# Reading a nanobody interface, mutation by mutation

The starting design is a 119-residue nanobody that sits against the helices and loops of a bilaterian nuclear receptor domain-containing protein. All structures and binding outcomes here are computed estimates; none has been measured.

Target: MPLENDACDLPTACCPVCGDKVSGYHYGLPTCESCKGFFKRTVQNKKEYHCTDTGACTIDRVHRKRCAHCRFQKCLSVGMRTEGISFL

Starting nanobody: QVQLVESGGGLVQAGGSLRLSCAASGSSFYYYYDGWYRQAPGKQRELVATIYHRIPPYYADSVKGRFTISRDNAKNTVYLQMNSLKPEDTAVYYCRHETVYGYMAYDYWGQGTQVTVSS

Structure prediction before any mutation:
């Protein structure tokens, strides 16, 4: 199936969490380095976040640091997997 | 501009079923991040289900096994089949269509459709 480019300049080059430049395959799908690190830290340290807004914050490169709760929820919803992450 | 219209809500008894529809105009559902959210009075908007190209759909724990998200690309429509409805599923249901371009997200929301589940 052809990839649709109207959602992103290069469909396989954009992180499905935030739209930043993909750095490689991490935790089951292509992501940027920032979301890779964020997901690892969240899972490894068993962090729990609370959304202080609507529970449906926009996550993109510019806004991804504004709500860790919604960022992590989006990581899970796009299919990032915990396999290979050592827990404490 | 992208416009989203939800339909299919209503009043139903516990144990019943409803099918929500979200029809889009001005956009395609190919490779977009689409989902359903719900909001009960006095609560934050809650993610219910998402559909994204090539990835199995994601469901909130509270609806797994009861709700199914799907899409029909020819009709530019995303569906939420809701089975075994419970009173706690009562909420306004919103569809969300999100695209990312140039490192920015563009979110579009429907106006919402009321789902009421009576005991």
């Amino acid at each position: 199936m052809p990839l649709e480019n109207d959602a992103c300049d290069l469909p396989t080059a954009c992180c499905p969490v935030c739209g930043d430049k993909v750095s490689g395959y991490h935790y089951g799908l292509p992501t940027c380095e920032s979301c890779k690190g964020f997901f690892k830290r969240t899972v490894q340290n068993k962090k729990e976040y609370h959304c202080t807004d609507t529970g449906a914050c926009t996550i993109d490169r510019v806004h991804r640091k504004r709500c860790a709760h919604c960022r992590f929820q989006k990581c899970l919803s796009v299919g990032m997997r915990t396999e290979g992450i050592s827990f404490l | 501009q992208v416009q989203l219209v939800e339909s299919g809500g209503g009043l139903v008894q516990a144990g019943g079923s409803l099918r929500l529809s979200c029809a889009a105009s001005g956009s395609s559902f190919y490779y977009y991040y689409d989902g359903w959210y719900r909001q009960a009075p006095g609560k934050q908007r809650e993610l219910v289900a998402t559909i994204y190209h090539r990835i199995p759909p994601y469901y909130a724990d509270s609806v797994k096994g009861r709700f199914t998200i799907s899409r029909d690309n020819a009709k530019n429509t995303v569906y939420l089949q809701m089975n075994s409805l419970k009173p706690e599923d009562t909420a306004v249901y919103y569809c969300r269509h999100e695209t990312v371009y140039g490192y920015m997200a563009y979110d579009y929301w429907g106006q919402g459709t009321q789902v009421t589940v009576s005991s």

Numbering runs sequentially along each chain, without an antibody scheme.

The binder's Y33 (CDR1), Y58 (CDR2) and L47 (framework) lie against the target's helical Q73–V78 stretch. In CDR3, E98 forms a salt bridge with target K74, while R96, Y103, A105 and D107 follow the target's C57–R61 loop. Framework Q44 and R45 hydrogen-bond to the backbone around target T54.

Each candidate is compared with the parent, the best design so far.

## 1. T50->I, R96->Q, Y101->F

Is this candidate predicted to bind the target more strongly?

Result: No, it appears to bind far more weakly, and no reliable pose emerges. In the parent, binder T50 and R96 hydrogen-bond to the backbone of target S77 and C57 respectively, while Y101 only grazes target C8. Isoleucine lacks a hydroxyl and glutamine is shorter than arginine, so either bond may be lost.

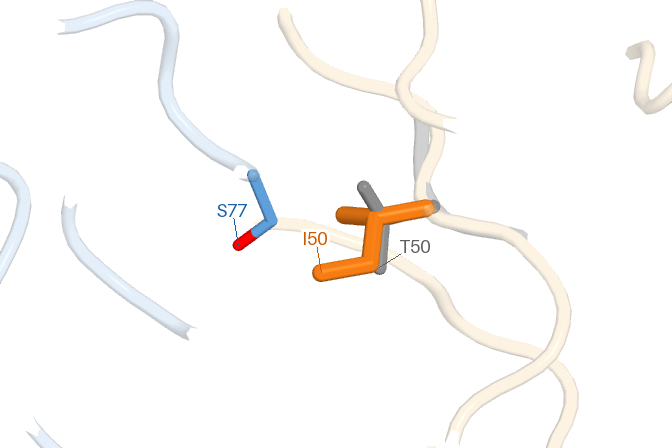
T50->I near target S77, overlaid on the parent's pose, with the old side chain gray, the new one orange and target residues blue. Dashes in these pictures mark polar contacts in a single prediction; the text follows the consensus of the predictions, so the two can differ.

## 2. H53->R, I55->G, Y101->R

Does this candidate bind the target less well than the parent?

Result: No, it is predicted to bind better. In CDR2, H53 has no steady contact, whereas the longer arginine reaches target P11, resting on it and hydrogen-bonding to its backbone. Glycine gives up I55's faint contacts, and R101 merely brushes target N5 and D6. Binder Y58 also gains a hydrogen bond to target Q73. No mutation can be credited alone, and all three carry forward.

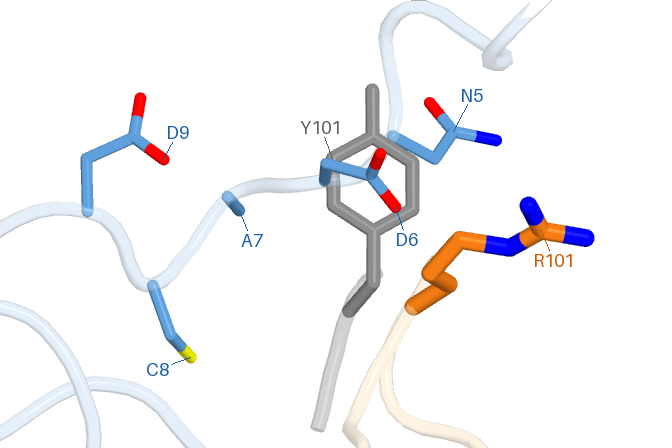
Y101->R beside target N5 through D9.

## 3. Y33->I, Y52->K, R53->Y

How do these mutations affect recognition of the target?

Result: Predicted recognition suffers. Binder Y33 spans target K74, S77 and V78 and hydrogen-bonds to S77; isoleucine keeps only V78. In CDR2, K52 loses the tyrosine's contact with target P16, and Y53 lets go of target P11. The pose shifts, perhaps because the aromatic surfaces at 33 and 52 help seat it.

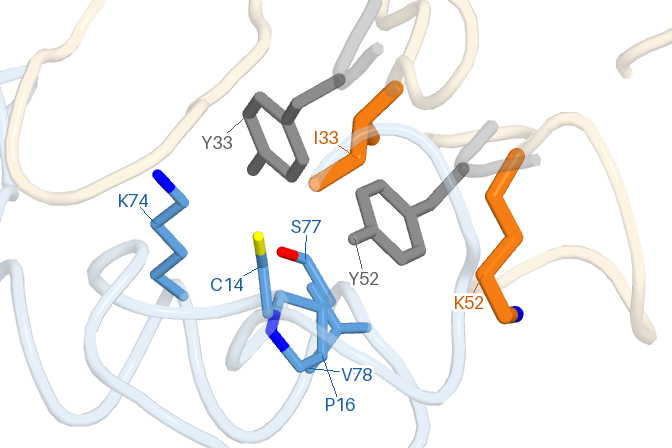
Y33->I and Y52->K among target P16, K74, S77 and V78.

## 4. Y33->H, R101->Y, M104->T

Do these mutations raise, lower or preserve binding?

Result: They lower predicted binding sharply, leaving no dependable pose. Histidine offers a smaller ring to the target helix that Y33 covers, and threonine may not reach target V62 and H63 as CDR3's M104 does. Position 101 has little contact to lose, though the effects cannot be separated.

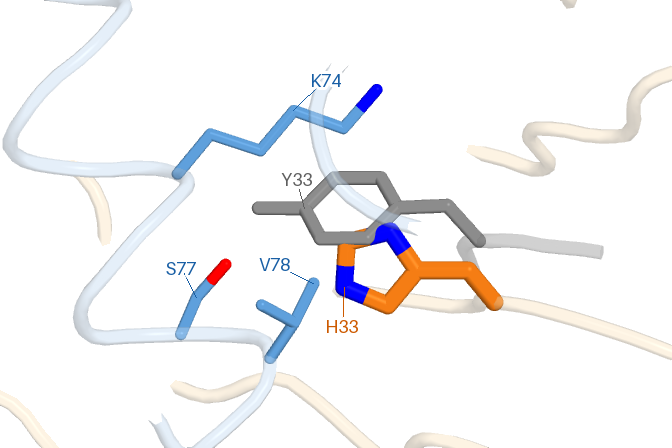
Y33->H beside target K74, S77 and V78.

## 5. Y31->F, T50->D, Y58->F

What happens to affinity when these mutations are introduced?

Result: Predicted affinity falls steeply, and the binder cannot be placed with confidence. In the parent, Y31 rests on target P11, T50 grazes target S77, and Y58 lies on target L76 and S77 while hydrogen-bonding to Q73. Both phenylalanines remove a hydroxyl, and aspartate puts a charge near the helix; any could contribute.

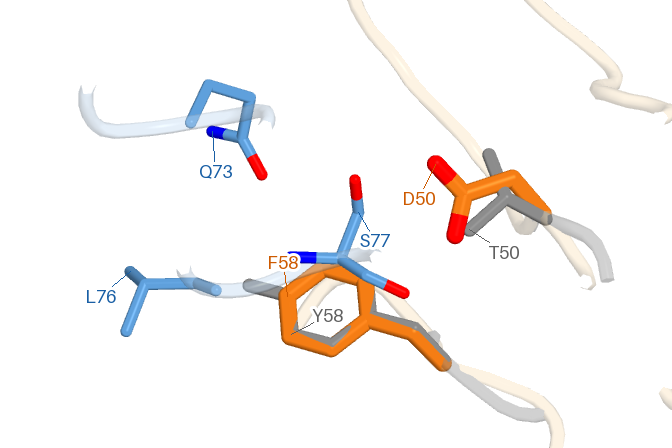
Y58->F and T50->D near target Q73, L76 and S77, overlaid on the parent's pose.

## 6. Y33->G, R53->I, Y103->L

What do these mutations do to affinity?

Result: They reduce predicted affinity. Glycine abandons Y33's helix contacts, and I53 touches target P11 without arginine's hydrogen bond. L103 keeps its backbone bond to target R61, as a side-chain swap allows, but loses target G19 and D20. The pose shifts, and new contacts from binder Y30 and Y32 apparently do not compensate.

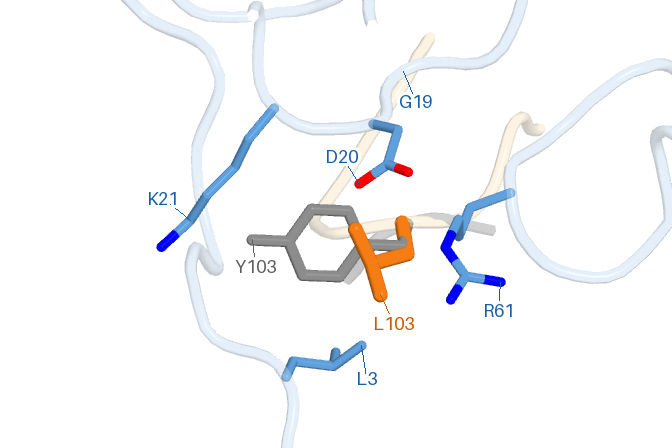
Y103->L among target G19, D20, K21 and R61.

## 7. Y58->F

Is this candidate predicted to bind more strongly?

Result: No, it appears far weaker, with no trustworthy pose. Only a hydroxyl is removed. Phenylalanine could still cover target L76 and S77, so the missing polar group, the likely partner of target Q73, seems to matter. This mutation alone could account for candidate 5's decline.

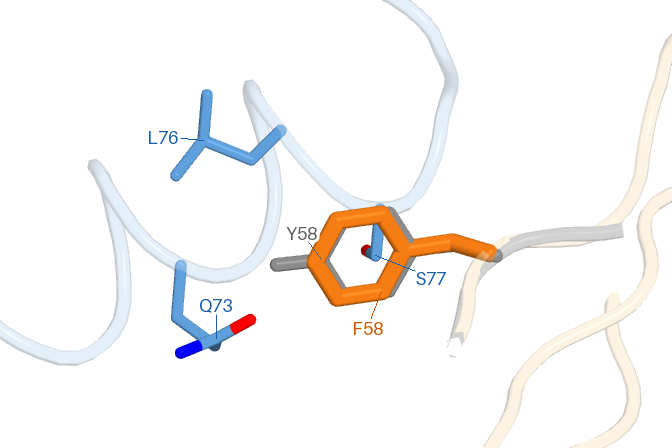
Y58->F near target Q73, L76 and S77, overlaid on the parent's pose.

## 8. Y58->Q

Does this candidate bind less well than the parent?

Result: Yes, much less well in the prediction, again without a settled pose. Glutamine can hydrogen-bond but has no ring to lay on target L76 and S77. Together with phenylalanine, this suggests that the site wants both tyrosine's flat face and its polar tip.

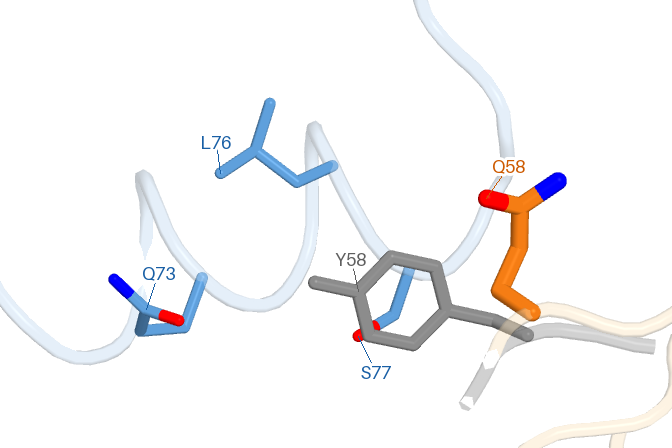
Y58->Q beside target Q73, L76 and S77.

## 9. Y52->R

How does this mutation affect recognition?

Result: Modelled recognition suffers. Binder Y52 bridges target P16 and V78. Arginine keeps V78 and adds a hydrogen bond to its backbone, but loses P16; binder R53 also stops resting on target P11, and Y58 loses its bond to target Q73. A ring probably suits these nonpolar neighbors better than a flexible, charged chain.

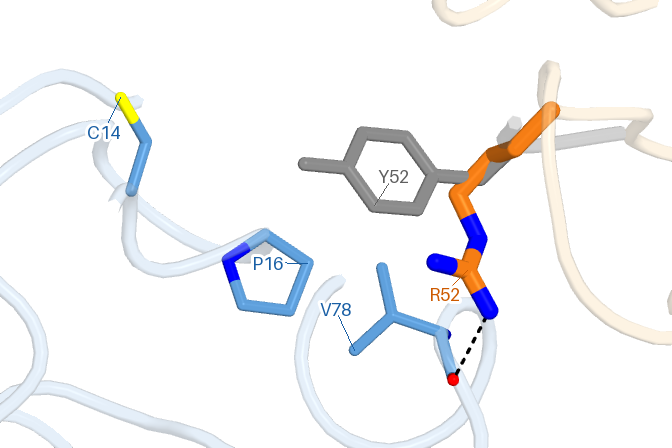
Y52->R near target C14, P16 and V78.

## 10. T50->V, E98->M, D107->N

Do these mutations raise, lower or preserve binding?

Result: They lower predicted binding greatly, and no pose is convincing. Methionine cannot replace E98's salt bridge with target K74, asparagine neutralizes the D107 that hydrogen-bonds to target T58, and valine removes a hydroxyl near target S77. The salt bridge is a plausible culprit, but is not tested alone.

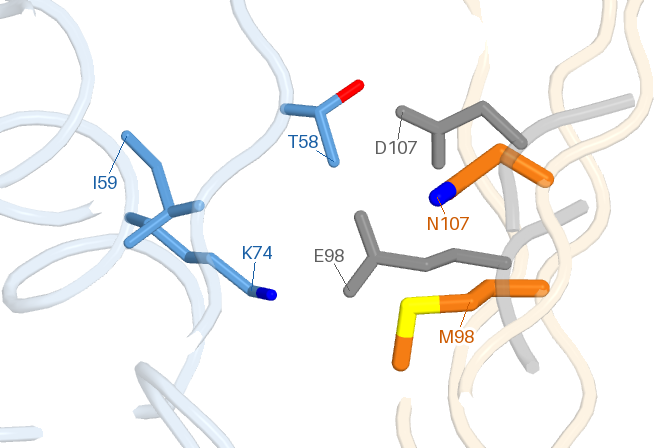
E98->M and D107->N near target T58, I59 and K74, overlaid on the parent's pose.

## 11. A105->L

What happens to affinity with this CDR3 mutation?

Result: Predicted affinity rises, and L105 carries forward. Alanine sits on target D60 with a backbone hydrogen bond; leucine instead reaches target C18 and G19. The pose shifts: binder V100 gains target C14, and Y103 trades target R61 for C14 and K21. Fuller packing on this loop probably outweighs the lost bonds. These include Y58's bond to target Q73, which is evidently dispensable in this pose.

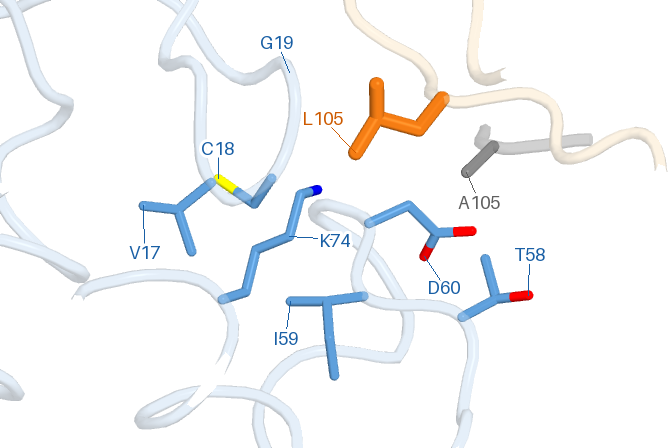
A105->L among target C18, G19 and D60.

## 12. R96->I

What does this mutation do to affinity?

Result: It reduces predicted affinity severely, leaving the pose uncertain. Binder R96 hydrogen-bonds to the backbone of target A56 and C57. Isoleucine is short and has no side-chain donor, so it probably removes an anchor at the base of CDR3.

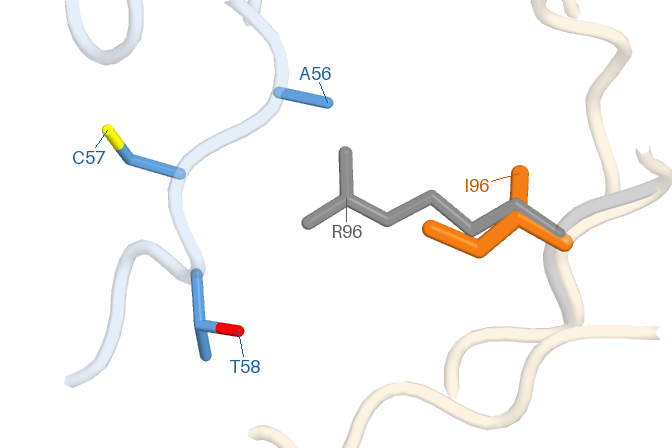
R96->I near target A56, C57 and T58, overlaid on the parent's pose.

## 13. S28->H, G55->I, G102->H

Is this candidate predicted to bind more strongly?

Result: No, it appears weaker. Binder position 28 in CDR1 has no steady contact either way, and I55 gains target V78. H102 loses glycine's light contacts with target D6, C8 and R61, and nearby M104 leaves target D60, R61 and V62, suggesting a disturbed CDR3.

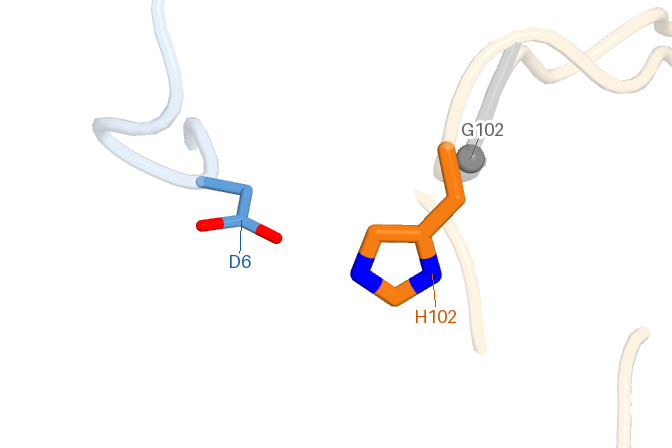
G102->H near target D6.

## 14. G102->H

Does this candidate bind less well than the parent?

Result: Yes, it is expected to bind less well. H102 gains a backbone hydrogen bond to target D9, but binder M104 and D107 lose their packing on target D60 and T58 respectively. Glycine may allow a loop shape that histidine hinders, which could also explain candidate 13.

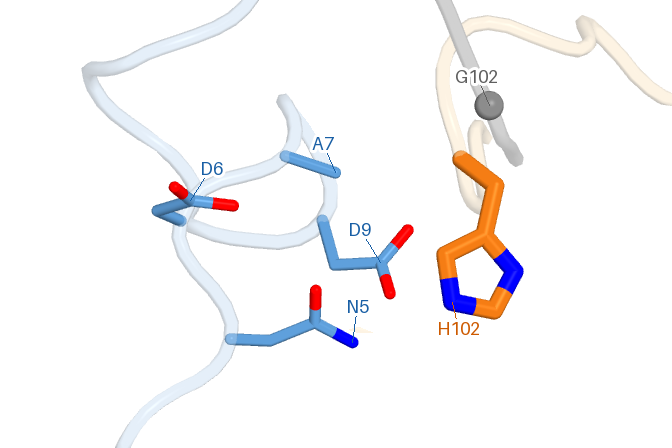
G102->H beside target N5, D6, A7 and D9.

## 15. Y31->W, Y52->L, L105->H

How do these mutations affect recognition?

Result: Predicted recognition suffers badly. W31 loses the tyrosine's faint contact with target D9. L52 keeps target V78 but loses P16, and H105 keeps target G19 but loses C18. Binder Y103 also leaves target C14 and D20. Thinner packing in both CDR2 and CDR3 may explain the drop.

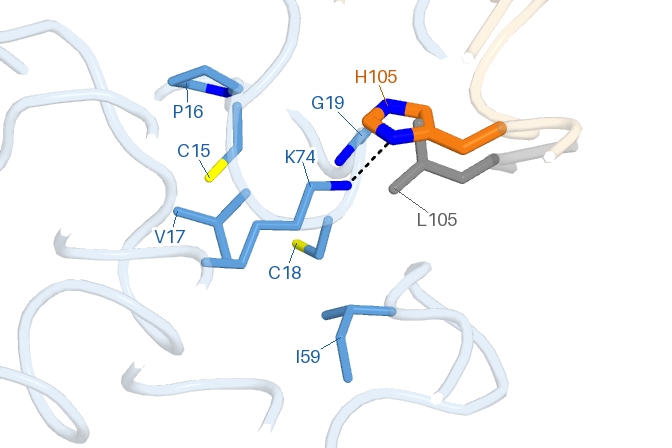
L105->H among target V17, C18, G19 and I59.

## 16. S28->H, Y33->W, L105->K

Do these mutations raise, lower or preserve binding?

Result: They raise predicted binding, and all three carry forward. H28 makes no steady contact. W33 loses target V78 but retains K74, S77 and the hydrogen bond to S77. K105 preserves leucine's packing, adds target D60, and hydrogen-bonds to the backbone of target V17 and I59. Its long chain and polar tip may offset the like charge of target K74, now close to both K105 and binder R96, but its share of the gain is not isolated.

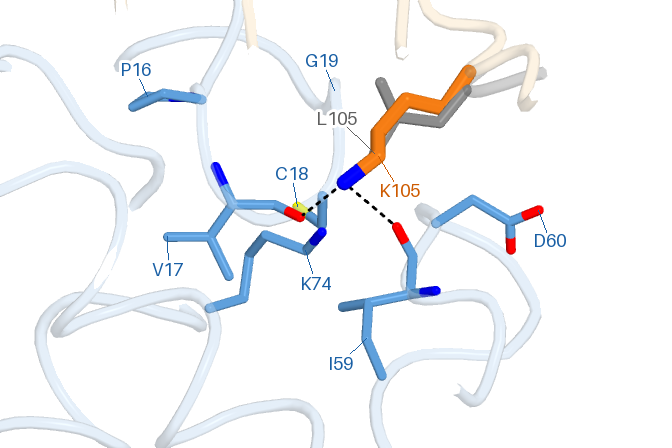
L105->K among target V17, C18, G19, I59, D60 and K74.

## 17. Y30->H, Y52->P, Y103->G

What happens to affinity with these mutations?

Result: Predicted affinity falls drastically, with no credible pose. Binder Y30 has no steady contact to lose. Proline removes the aromatic ring bridging target P16 and V78 and may distort CDR2, while glycine removes the ring resting on target C8 and K21.

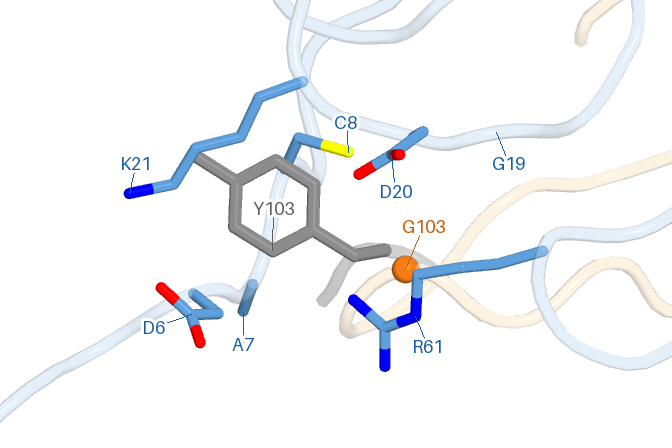
Y103->G near target C8, G19, D20 and K21.

## 18. Y52->H, Y58->F, R96->H

What do these mutations do to affinity?

Result: They reduce predicted affinity greatly. H52 loses target P16 and V78, H96 loses the bond to target A56's backbone, and binder W33 slips from target K74 and S77 onto V78. F58 keeps tyrosine's packing on target L76 and S77, so its contacts reveal no cost of their own.

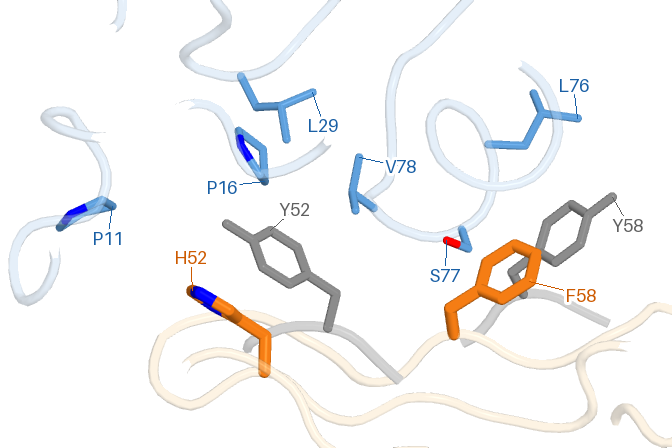
Y58->F and Y52->H among target P16, L76, S77 and V78.

## The design and its lessons

Candidate 16 is the best overall, with a confidently modelled interface and far better predicted binding than the start. It carries S28->H, Y33->W, H53->R, I55->G, Y101->R and A105->K.

Final nanobody: QVQLVESGGGLVQAGGSLRLSCAASGSHFYYYWDGWYRQAPGKQRELVATIYRRGPPYYADSVKGRFTISRDNAKNTVYLQMNSLKPEDTAVYYCRHETVRGYMKYDYWGQGTQVTVSS

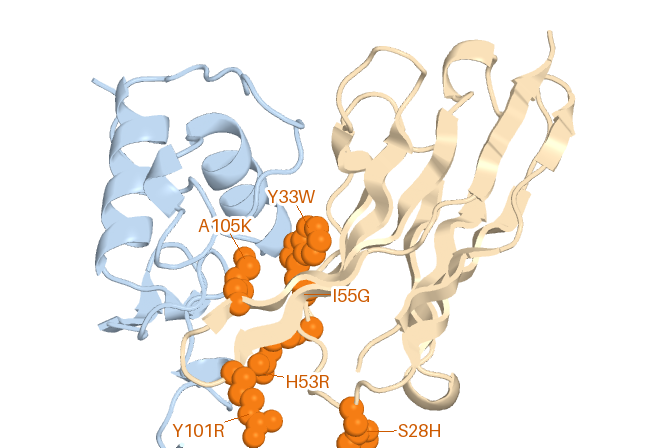
The final complex, with the target pale blue, the binder pale orange and side chains that differ from the start as orange spheres.

Along the target helix, the predictions favor large aromatic binder residues: tryptophan or tyrosine at 33 against target K74 and S77, tyrosine at 52 across P16 and V78, and tyrosine at 58 on L76 and S77. On the target loops, they favor arginine at 96 for backbone hydrogen bonds and a longer side chain at 105, leucine or lysine, reaching target C18 and G19. Glycine is preferred to histidine at 102.

Binder T50, R53, E98, Y103 and D107 also seem worth keeping, though they change only in groups. The framework contacts persist but are untested.

The predictions argue against replacing the tyrosines at 52 and 58, shrinking 33, making 96 nonpolar, or accepting a new hydrogen bond at the expense of surrounding packing.